# Reshaping a minibinder against a liver fluke lipid-recognition protein

The starting design was a 91-residue minibinder that lay along an exposed strand of its target, an MD-2-related lipid-recognition domain-containing protein from the liver fluke Opisthorchis felineus.

Target sequence: MPPSIRLTYVMVLHMVHLAAATYYETCNVKDVKAITLTSVMITPCDSIPCTLYKDKMASIDISFTSNADILPGRASVRATYGDFAVRFPQLEENICDFLEWSCPVVAGGLYTYSFATKLNKLIPSVQLKIRWELHDTEGESFICIEFPVRIA

Starting binder: MSEEEERRERLKRRVEKVAKTLKELLEELTGEEVKVEIEKISDEEYRVTLYNDDDFMTLKITNERAELVFYSQNENAGLIQYIFLMAGELL

Computed backbone of the complex, before any changes:
């Protein structure tokens, strides 16, 4: 039995296991240097872009560390289609209510922000660019990510 | 016409077209009259509010972007989002 075939199979399984991360990009924010994103997961997600379904649940999980103390404020969520953008105020909740190990963010700590919502049944079947920001109590963004989603 | 004047005229036409499209869609879907208020904030930005007795939506419009910034947070919020994005698809 050729060992190269077994090694290839193991490497493929290992790479699939390691490549479970969701595609996203960071925005240009002044204080991003204090934050290290350890993972961002959009659920459900089987492709790039993730396909989200009308009238079904979707969630975002953002894990990070910080080398500065941060007082989290509120999320800011915006969807863009072409040059049309819409804020989603119903998603702009107090970050501390959704932060594992609660507030404040203390230097050296590991935190996970987790938020889930049901998609509006009327949202059109288009591809959107989502901008999800976490702001501190002074209104400054300390986490800002952008990612495409397809609505089906 | 100067480049700046052309930009100002394009923005004015864009604002009028976006406002008209949204008014027509809202009135068609709700069956109620929708009022429109257009406010020039600067040479590069307009604020447009569309409303009736129950609901409102407020847009910030530039040559680069039309943004739905404030709107009713009631059972009609999803419909308002839908109409705004549908207008974006049509325009």
């Amino acid at each position: 039995m050729p060992p190269s075939i077994r090694l290839t199979y193991v490497m493929v399984l290992h790479m699939v296991h390691l490549a479970a991360a969701t595609y996203y990009e960071t925005c240009n924010v002044k204080d991003v240097k204090a934050i290290t994103l350890t993972s961002v997961m959009i659920t459900p997600c089987d492709s790039i872009p993730c396909t989200l379904y009308k009238d079904k649940m979707a969630s975002i999980d953002i894990s990070f560390t910080s080398n500065a103390d941060i007082l989290p404020g509120r999320a800011s969520v915006r969807a863009t289609y072409g040059d049309f953008a819409v804020r989603f105020p119903q998603l702009e909740e107090n970050i501390c209510d959704f932060l594992e190990w609660s507030c404040p963010v203390v230097a050296g700590g590991l935190y996970t922000y987790s938020f889930a919502t049901k998609l509006n049944k009327l949202i059109p079947s288009v591809q959107l660019k989502i901008r999800w920001e976490l702001h501190d109590t002074e209104g400054e963004s300390f986490i800002c990510i952008e990612f495409p989603v397809r609505i089906a | 016409m100067s480049e700046e004047e052309e930009r100002r005229e394009r923005l004015k036409r864009r604002v009028e077209k976006v406002a008209k499209t949204l008014k027509e869609l809202l009135e068609e879907l709700t069956g109620e009259e929708v009022k429109v208020e257009i406010e020039k904030i600067s040479d590069e930005e307009y604020r447009v509010t569309l409303y009736n007795d129950d609901d409102f939506m407020t847009l910030k419009i530039t040559n680069e972007r039309a943004e739905l910034v404030f709107y009713s947070q009631n059972e009609n919020a999803g419909l308002i989002q839908y109409i705004f994005l549908m207008a974006g698809e049509l325009l």

Every structure here was computed, and every verdict on binding was inferred from those models rather than measured.

The binder's fourth strand paired with the target edge to edge. Binder A66 and L68 made backbone hydrogen bonds around target D83 and A85, while binder Y71 reached further along to target V86, R87 and P89. The binder's second helix lay alongside, with its F84 against target F84, A85 and V86 and its Y82 and L85 touching a target loop at L122 and P124. From the first helix, binder R14 formed a salt bridge with target D83.

Each trial mutated the best binder so far, called the reference, and was compared with it.

## 1. E67P and L85Q

In this binder, E67→P and L85→Q together were predicted to reduce binding sharply. Binder E67, in the pairing strand, had only grazed target R78 and A85, while L85 in the second helix had rested against target V86 and P124. The variant could not be placed on the target with confidence.

Either mutation could have been responsible. Proline lacks a backbone NH and tends to distort a strand, and glutamine put a polar amide into a hydrophobic contact. Neither was kept.

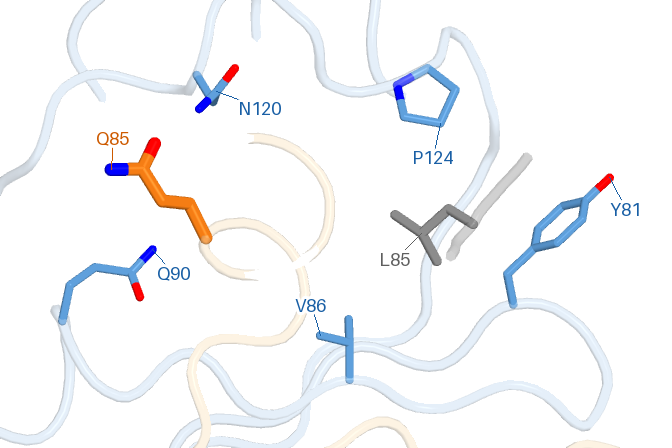
L85→Q laid onto the earlier design's pose near target V86 and P124, with the old side chain gray, the new one orange and target residues blue. Throughout, dashed lines are the polar contacts of just the one model drawn; the discussion ignores those that don't recur across predictions.

## 2. A66M

The A66→M variant was compared with the reference, and its predicted binding was far worse. Binder A66 had hydrogen-bonded through its backbone to target D83 and A85, with its methyl group against target F84. With methionine, no reliable binding pose emerged. A side chain that long may not have fitted where the two backbones came so close, and alanine stayed.

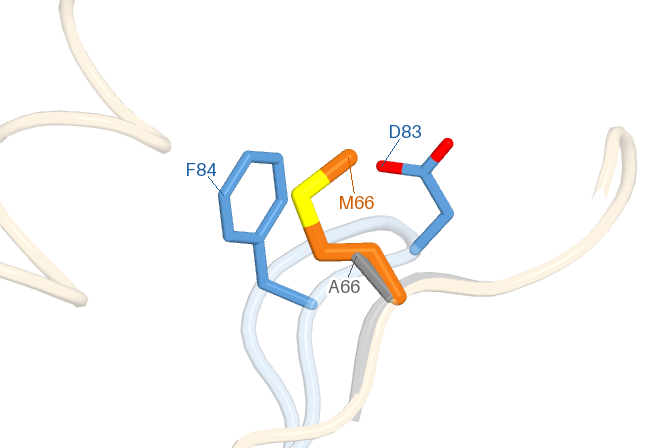
A66→M beside target D83 and F84.

## 3. Y82R

Predicted affinity improved with Y82→R. In the binder's second helix, tyrosine had simply leaned on target L122. Arginine kept that contact, extended it to target P124 and donated a hydrogen bond to the backbone of L122, although binder L79 lost touch with that residue.

Arginine probably suited this loop because its hydrocarbon stem could lie against nonpolar side chains while its tip reached a backbone carbonyl. The variant became the reference.

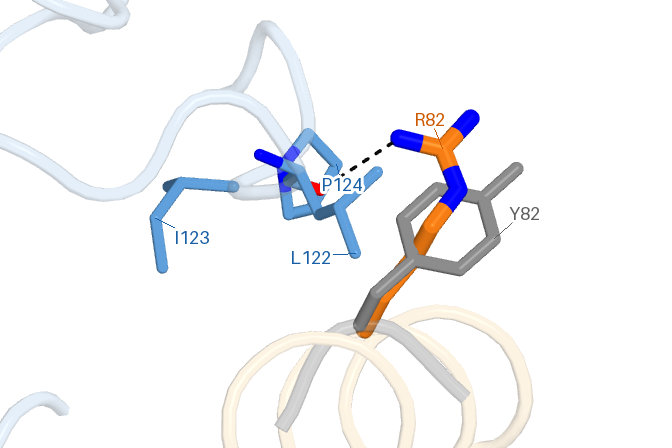
Y82→R beside target L122, I123 and P124.

## 4. L68F

L68→F was predicted to weaken binding severely. Binder L68 sat in the pairing strand, its backbone bonded to target A85 and R87 and its side chain against target V86. The phenylalanine variant had no convincing docked structure. Hydrophobicity alone was evidently not enough, and the rigid ring may have crowded the paired strands. Leucine was retained.

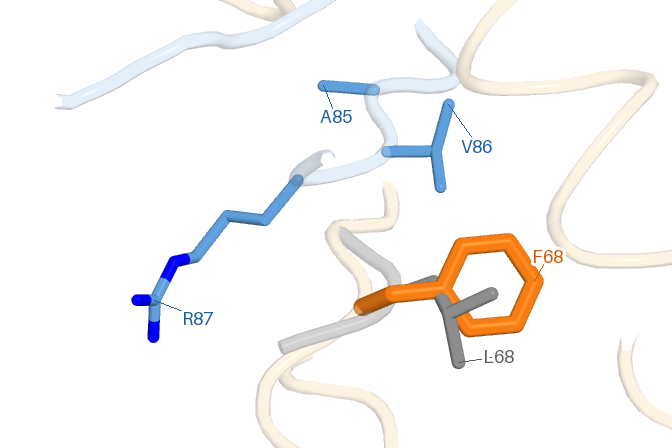
L68→F laid onto the earlier design's pose near target A85, V86 and R87.

## 5. F84W

Set against the reference, F84→W was judged far worse in predicted binding. The binder's F84 had reached from the second helix to cover target F84, A85 and V86. Tryptophan left the placement of the binder uncertain, which suggested that its larger double ring did not match this patch. The mutation was discarded.

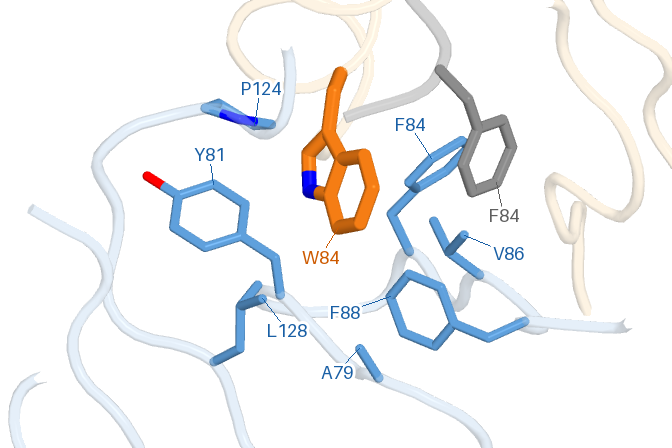
Binder F84→W among target residues including Y81, F84, V86 and F88.

## 6. Q81Y and R82L

For Q81→Y with R82→L, expected affinity was badly compromised. Binder Q81 had rested on target F88, and R82 had held the target loop at L122 and P124. No trustworthy complex was found for the double mutant.

Leucine could not supply arginine's side-chain hydrogen bond, but the starting design had docked without it, so that loss was probably not the whole story. The added bulk at binder position 81 may also have mattered. Both mutations were dropped.

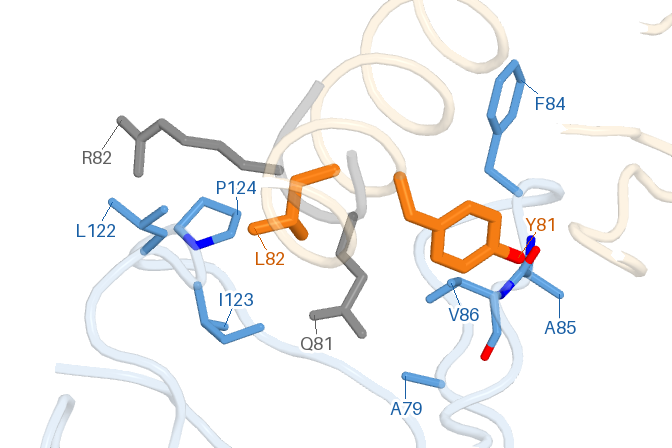
Q81→Y and R82→L laid onto the earlier design's pose, with target residues including F84, V86, L122 and P124.

## 7. G88E

In this binder, G88→E reduced predicted binding. Glycine, late in the second helix, had made only faint contact with target Y81 and F84. Glutamate pressed against both rings, binder E89 gained a hydrogen bond to target Y81, and binder L85 picked up target V86.

However, the salt bridge from binder R14 to target D83 disappeared, as did the contacts of binder Y71 with target V86 and binder F84 with target A85. A long acidic side chain, set against aromatic rings and near target D83, may have shifted the interface. Glycine remained.

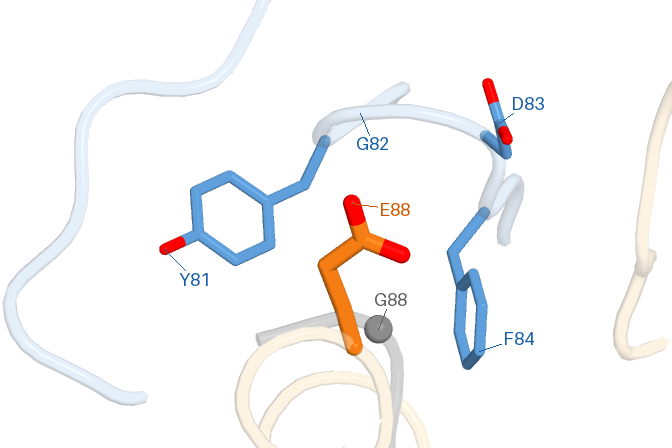
G88→E beside target Y81, G82, D83 and F84.

## 8. R14N and F84Y

The variant carrying R14→N and F84→Y was judged far worse than the reference in modelled binding. Binder R14 had supplied the salt bridge to target D83, and binder F84 had covered the nonpolar stretch from target F84 to V86. The variant lacked a dependable pose.

Asparagine was short and uncharged, while tyrosine brought a hydroxyl that may have found no partner. Their effects could not be separated, and neither was carried forward.

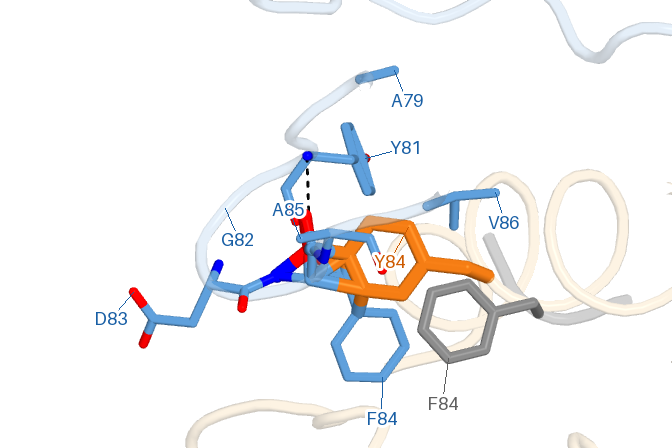
Binder F84→Y among target residues including Y81, D83, F84 and V86.

## 9. E89D

Predicted affinity was essentially unaltered by E89→D. Glutamate, at the end of the binder's second helix, had lain against target Y81. The shorter aspartate kept that contact and added a hydrogen bond to the same tyrosine. Such a bond may gain little at an interface rim, where water competes for it. The reference kept E89.

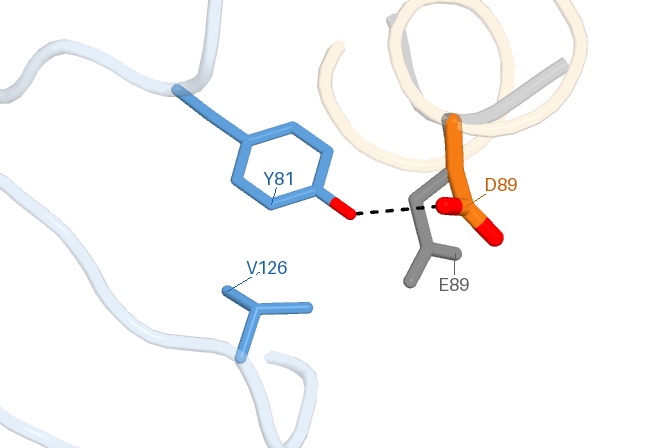
E89→D beside target Y81 and V126.

## 10. A87I

A87→I was predicted to cut binding drastically. Binder A87, in the second helix, had just brushed target F84, and with isoleucine the models gave no secure placement. The lost contact alone hardly explained this. The larger, branched side chain may have disturbed either the interface or the binder's own core, so alanine stayed.

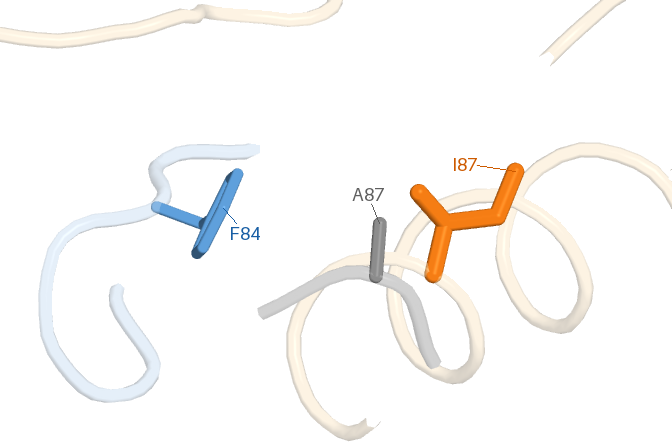
A87→I beside target F84.

## 11. F84L

The F84→L variant was weighed against the reference, and its predicted binding was much poorer. Without the binder's phenyl ring across target F84, A85 and V86, the complex could not be modelled with confidence. A smaller side chain had now fared as badly as the larger tryptophan, suggesting a need for phenylalanine's particular size and flat shape. Phenylalanine was kept.

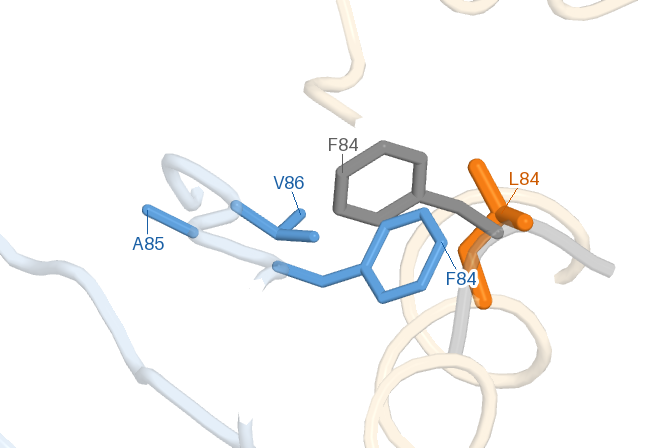
Binder F84→L beside target F84, A85 and V86.

## 12. A66V

Expected affinity improved with A66→V. Valine preserved the backbone hydrogen bonds to target D83 and A85 and the side-chain contact with target F84. Elsewhere, binder R14 settled against target D83 and binder L85 reached target L128, while binder E67 slipped away from target A85.

Position 66 kept the same partners, so its contacts did not explain the gain. Valine favors strands, and its compact branch may have filled space that methionine overran. This variant became the reference.

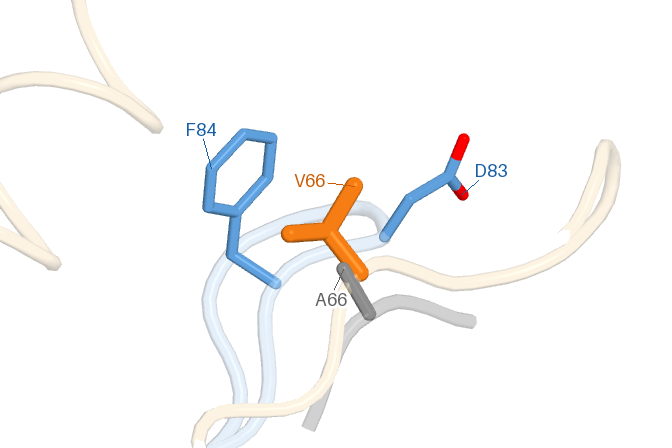
A66→V beside target D83 and F84.

## 13. L85K

In this binder, L85→K was predicted to lower binding steeply. Leucine, in the second helix, had nestled against target P124 and L128, and lysine yielded no credible pose. Placing a charge among those nonpolar groups was probably costly. That reading also fitted the earlier glutamine variant, though it had carried a second mutation. Leucine stayed.

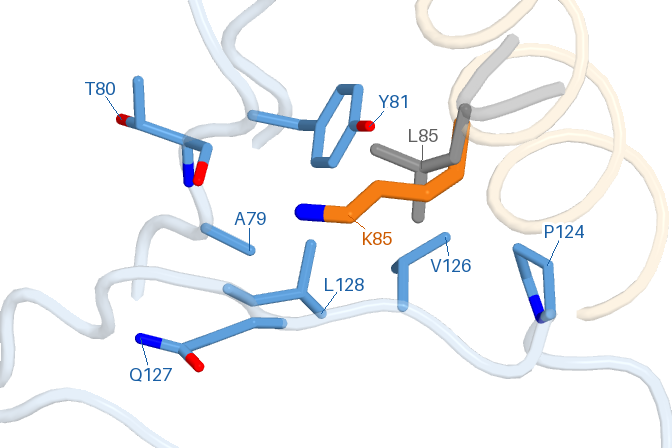
L85→K laid onto the earlier design's pose near target Y81, P124, V126 and L128.

## 14. E64K and G88A

The variant with E64→K and G88→A was judged better than the reference in predicted binding. Binder position 64, in a loop, only skimmed target D83 before and after. Alanine at position 88 turned glycine's faint touch into real contact with target Y81 and F84. Binder E67 regained target A85, and binder L85 lost target L128.

Alanine may have steadied the helix and filled a small gap without glutamate's length or charge. Lysine may have been more welcome near acidic D83. Neither was tried alone, so the credit stayed with the pair, and both entered the reference.

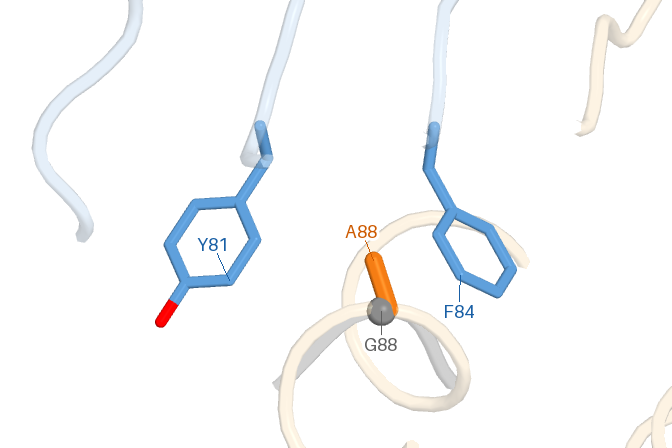
G88→A beside target Y81 and F84.

## 15. Q73E

Predicted affinity stayed about the same with Q73→E. This binder loop residue rested on target P89 as either glutamine or glutamate. The two are nearly identical in shape, and the contact apparently did not depend on charge. The reference kept glutamine.

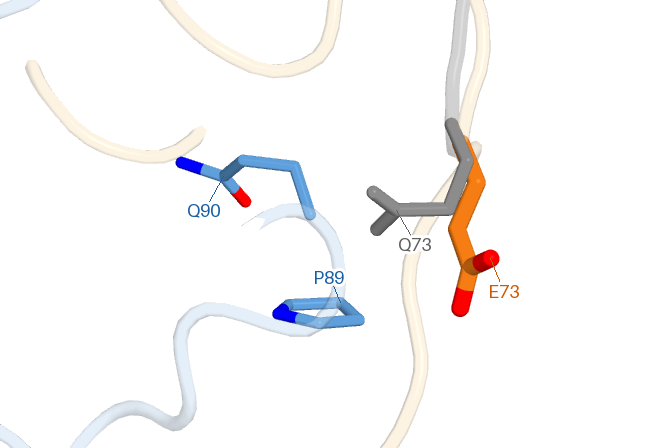
Q73→E beside target P89 and Q90.

## 16. K17R

K17→R was not predicted to alter binding appreciably. Neither side chain at this position in the binder's first helix made lasting contact with the target, and the swap preserved the positive charge. It was not carried forward.

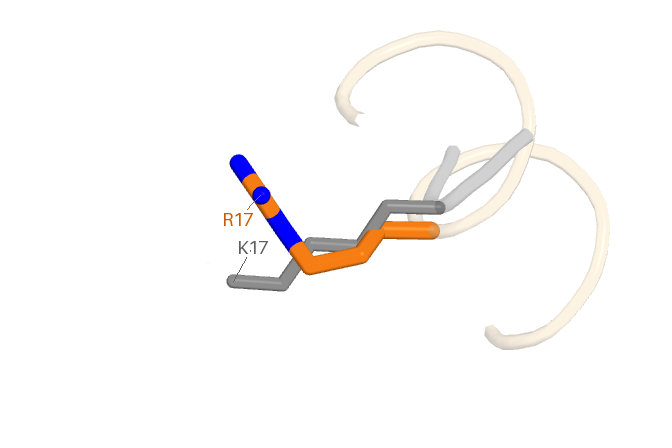
K17→R, with no target residue close enough to be drawn.

## The final design and what the target favors

The best design came from trial 14 and carried E64→K, A66→V, Y82→R and G88→A. Its predicted binding was far better than that of the starting design, and its interface was modelled with confidence.

Final binder: MSEEEERRERLKRRVEKVAKTLKELLEELTGEEVKVEIEKISDEEYRVTLYNDDDFMTLKITNKRVELVFYSQNENAGLIQRIFLMAAELL

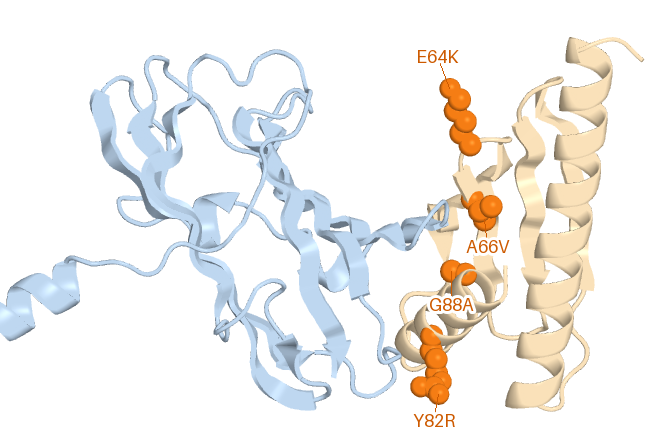
The whole final complex, with the target pale blue, the binder pale orange and the side chains that differ from the start shown as orange spheres.

The predictions favored a binder strand paired with the target's backbone around D83 to R87, bearing nonpolar side chains of moderate size: valine at binder position 66 and leucine at 68. Against the target's hydrophobic face, they favored phenylalanine at binder position 84, leucine at 85 and a small residue at 87. Alanine at 88 fitted beside target Y81 and F84, though it was favored only in company with lysine at 64.

Around that core, arginine at binder position 82 suited the target's L122 loop. The final model also held salt bridges from binder R14 to target D83 and from binder E67 to target R78, and kept binder Y71 against target V86 and P89, though none of these was tested alone. Conservative swaps at binder positions 17, 73 and 89 made little difference.

The predictions argued against long or bulky side chains at binder positions 66, 68 and 87, against either enlarging or shrinking the binder's F84, and against lysine at 85 or glutamate at 88. In these models, the target wanted a close nonpolar fit beside the paired strands, with charged groups kept to the rim.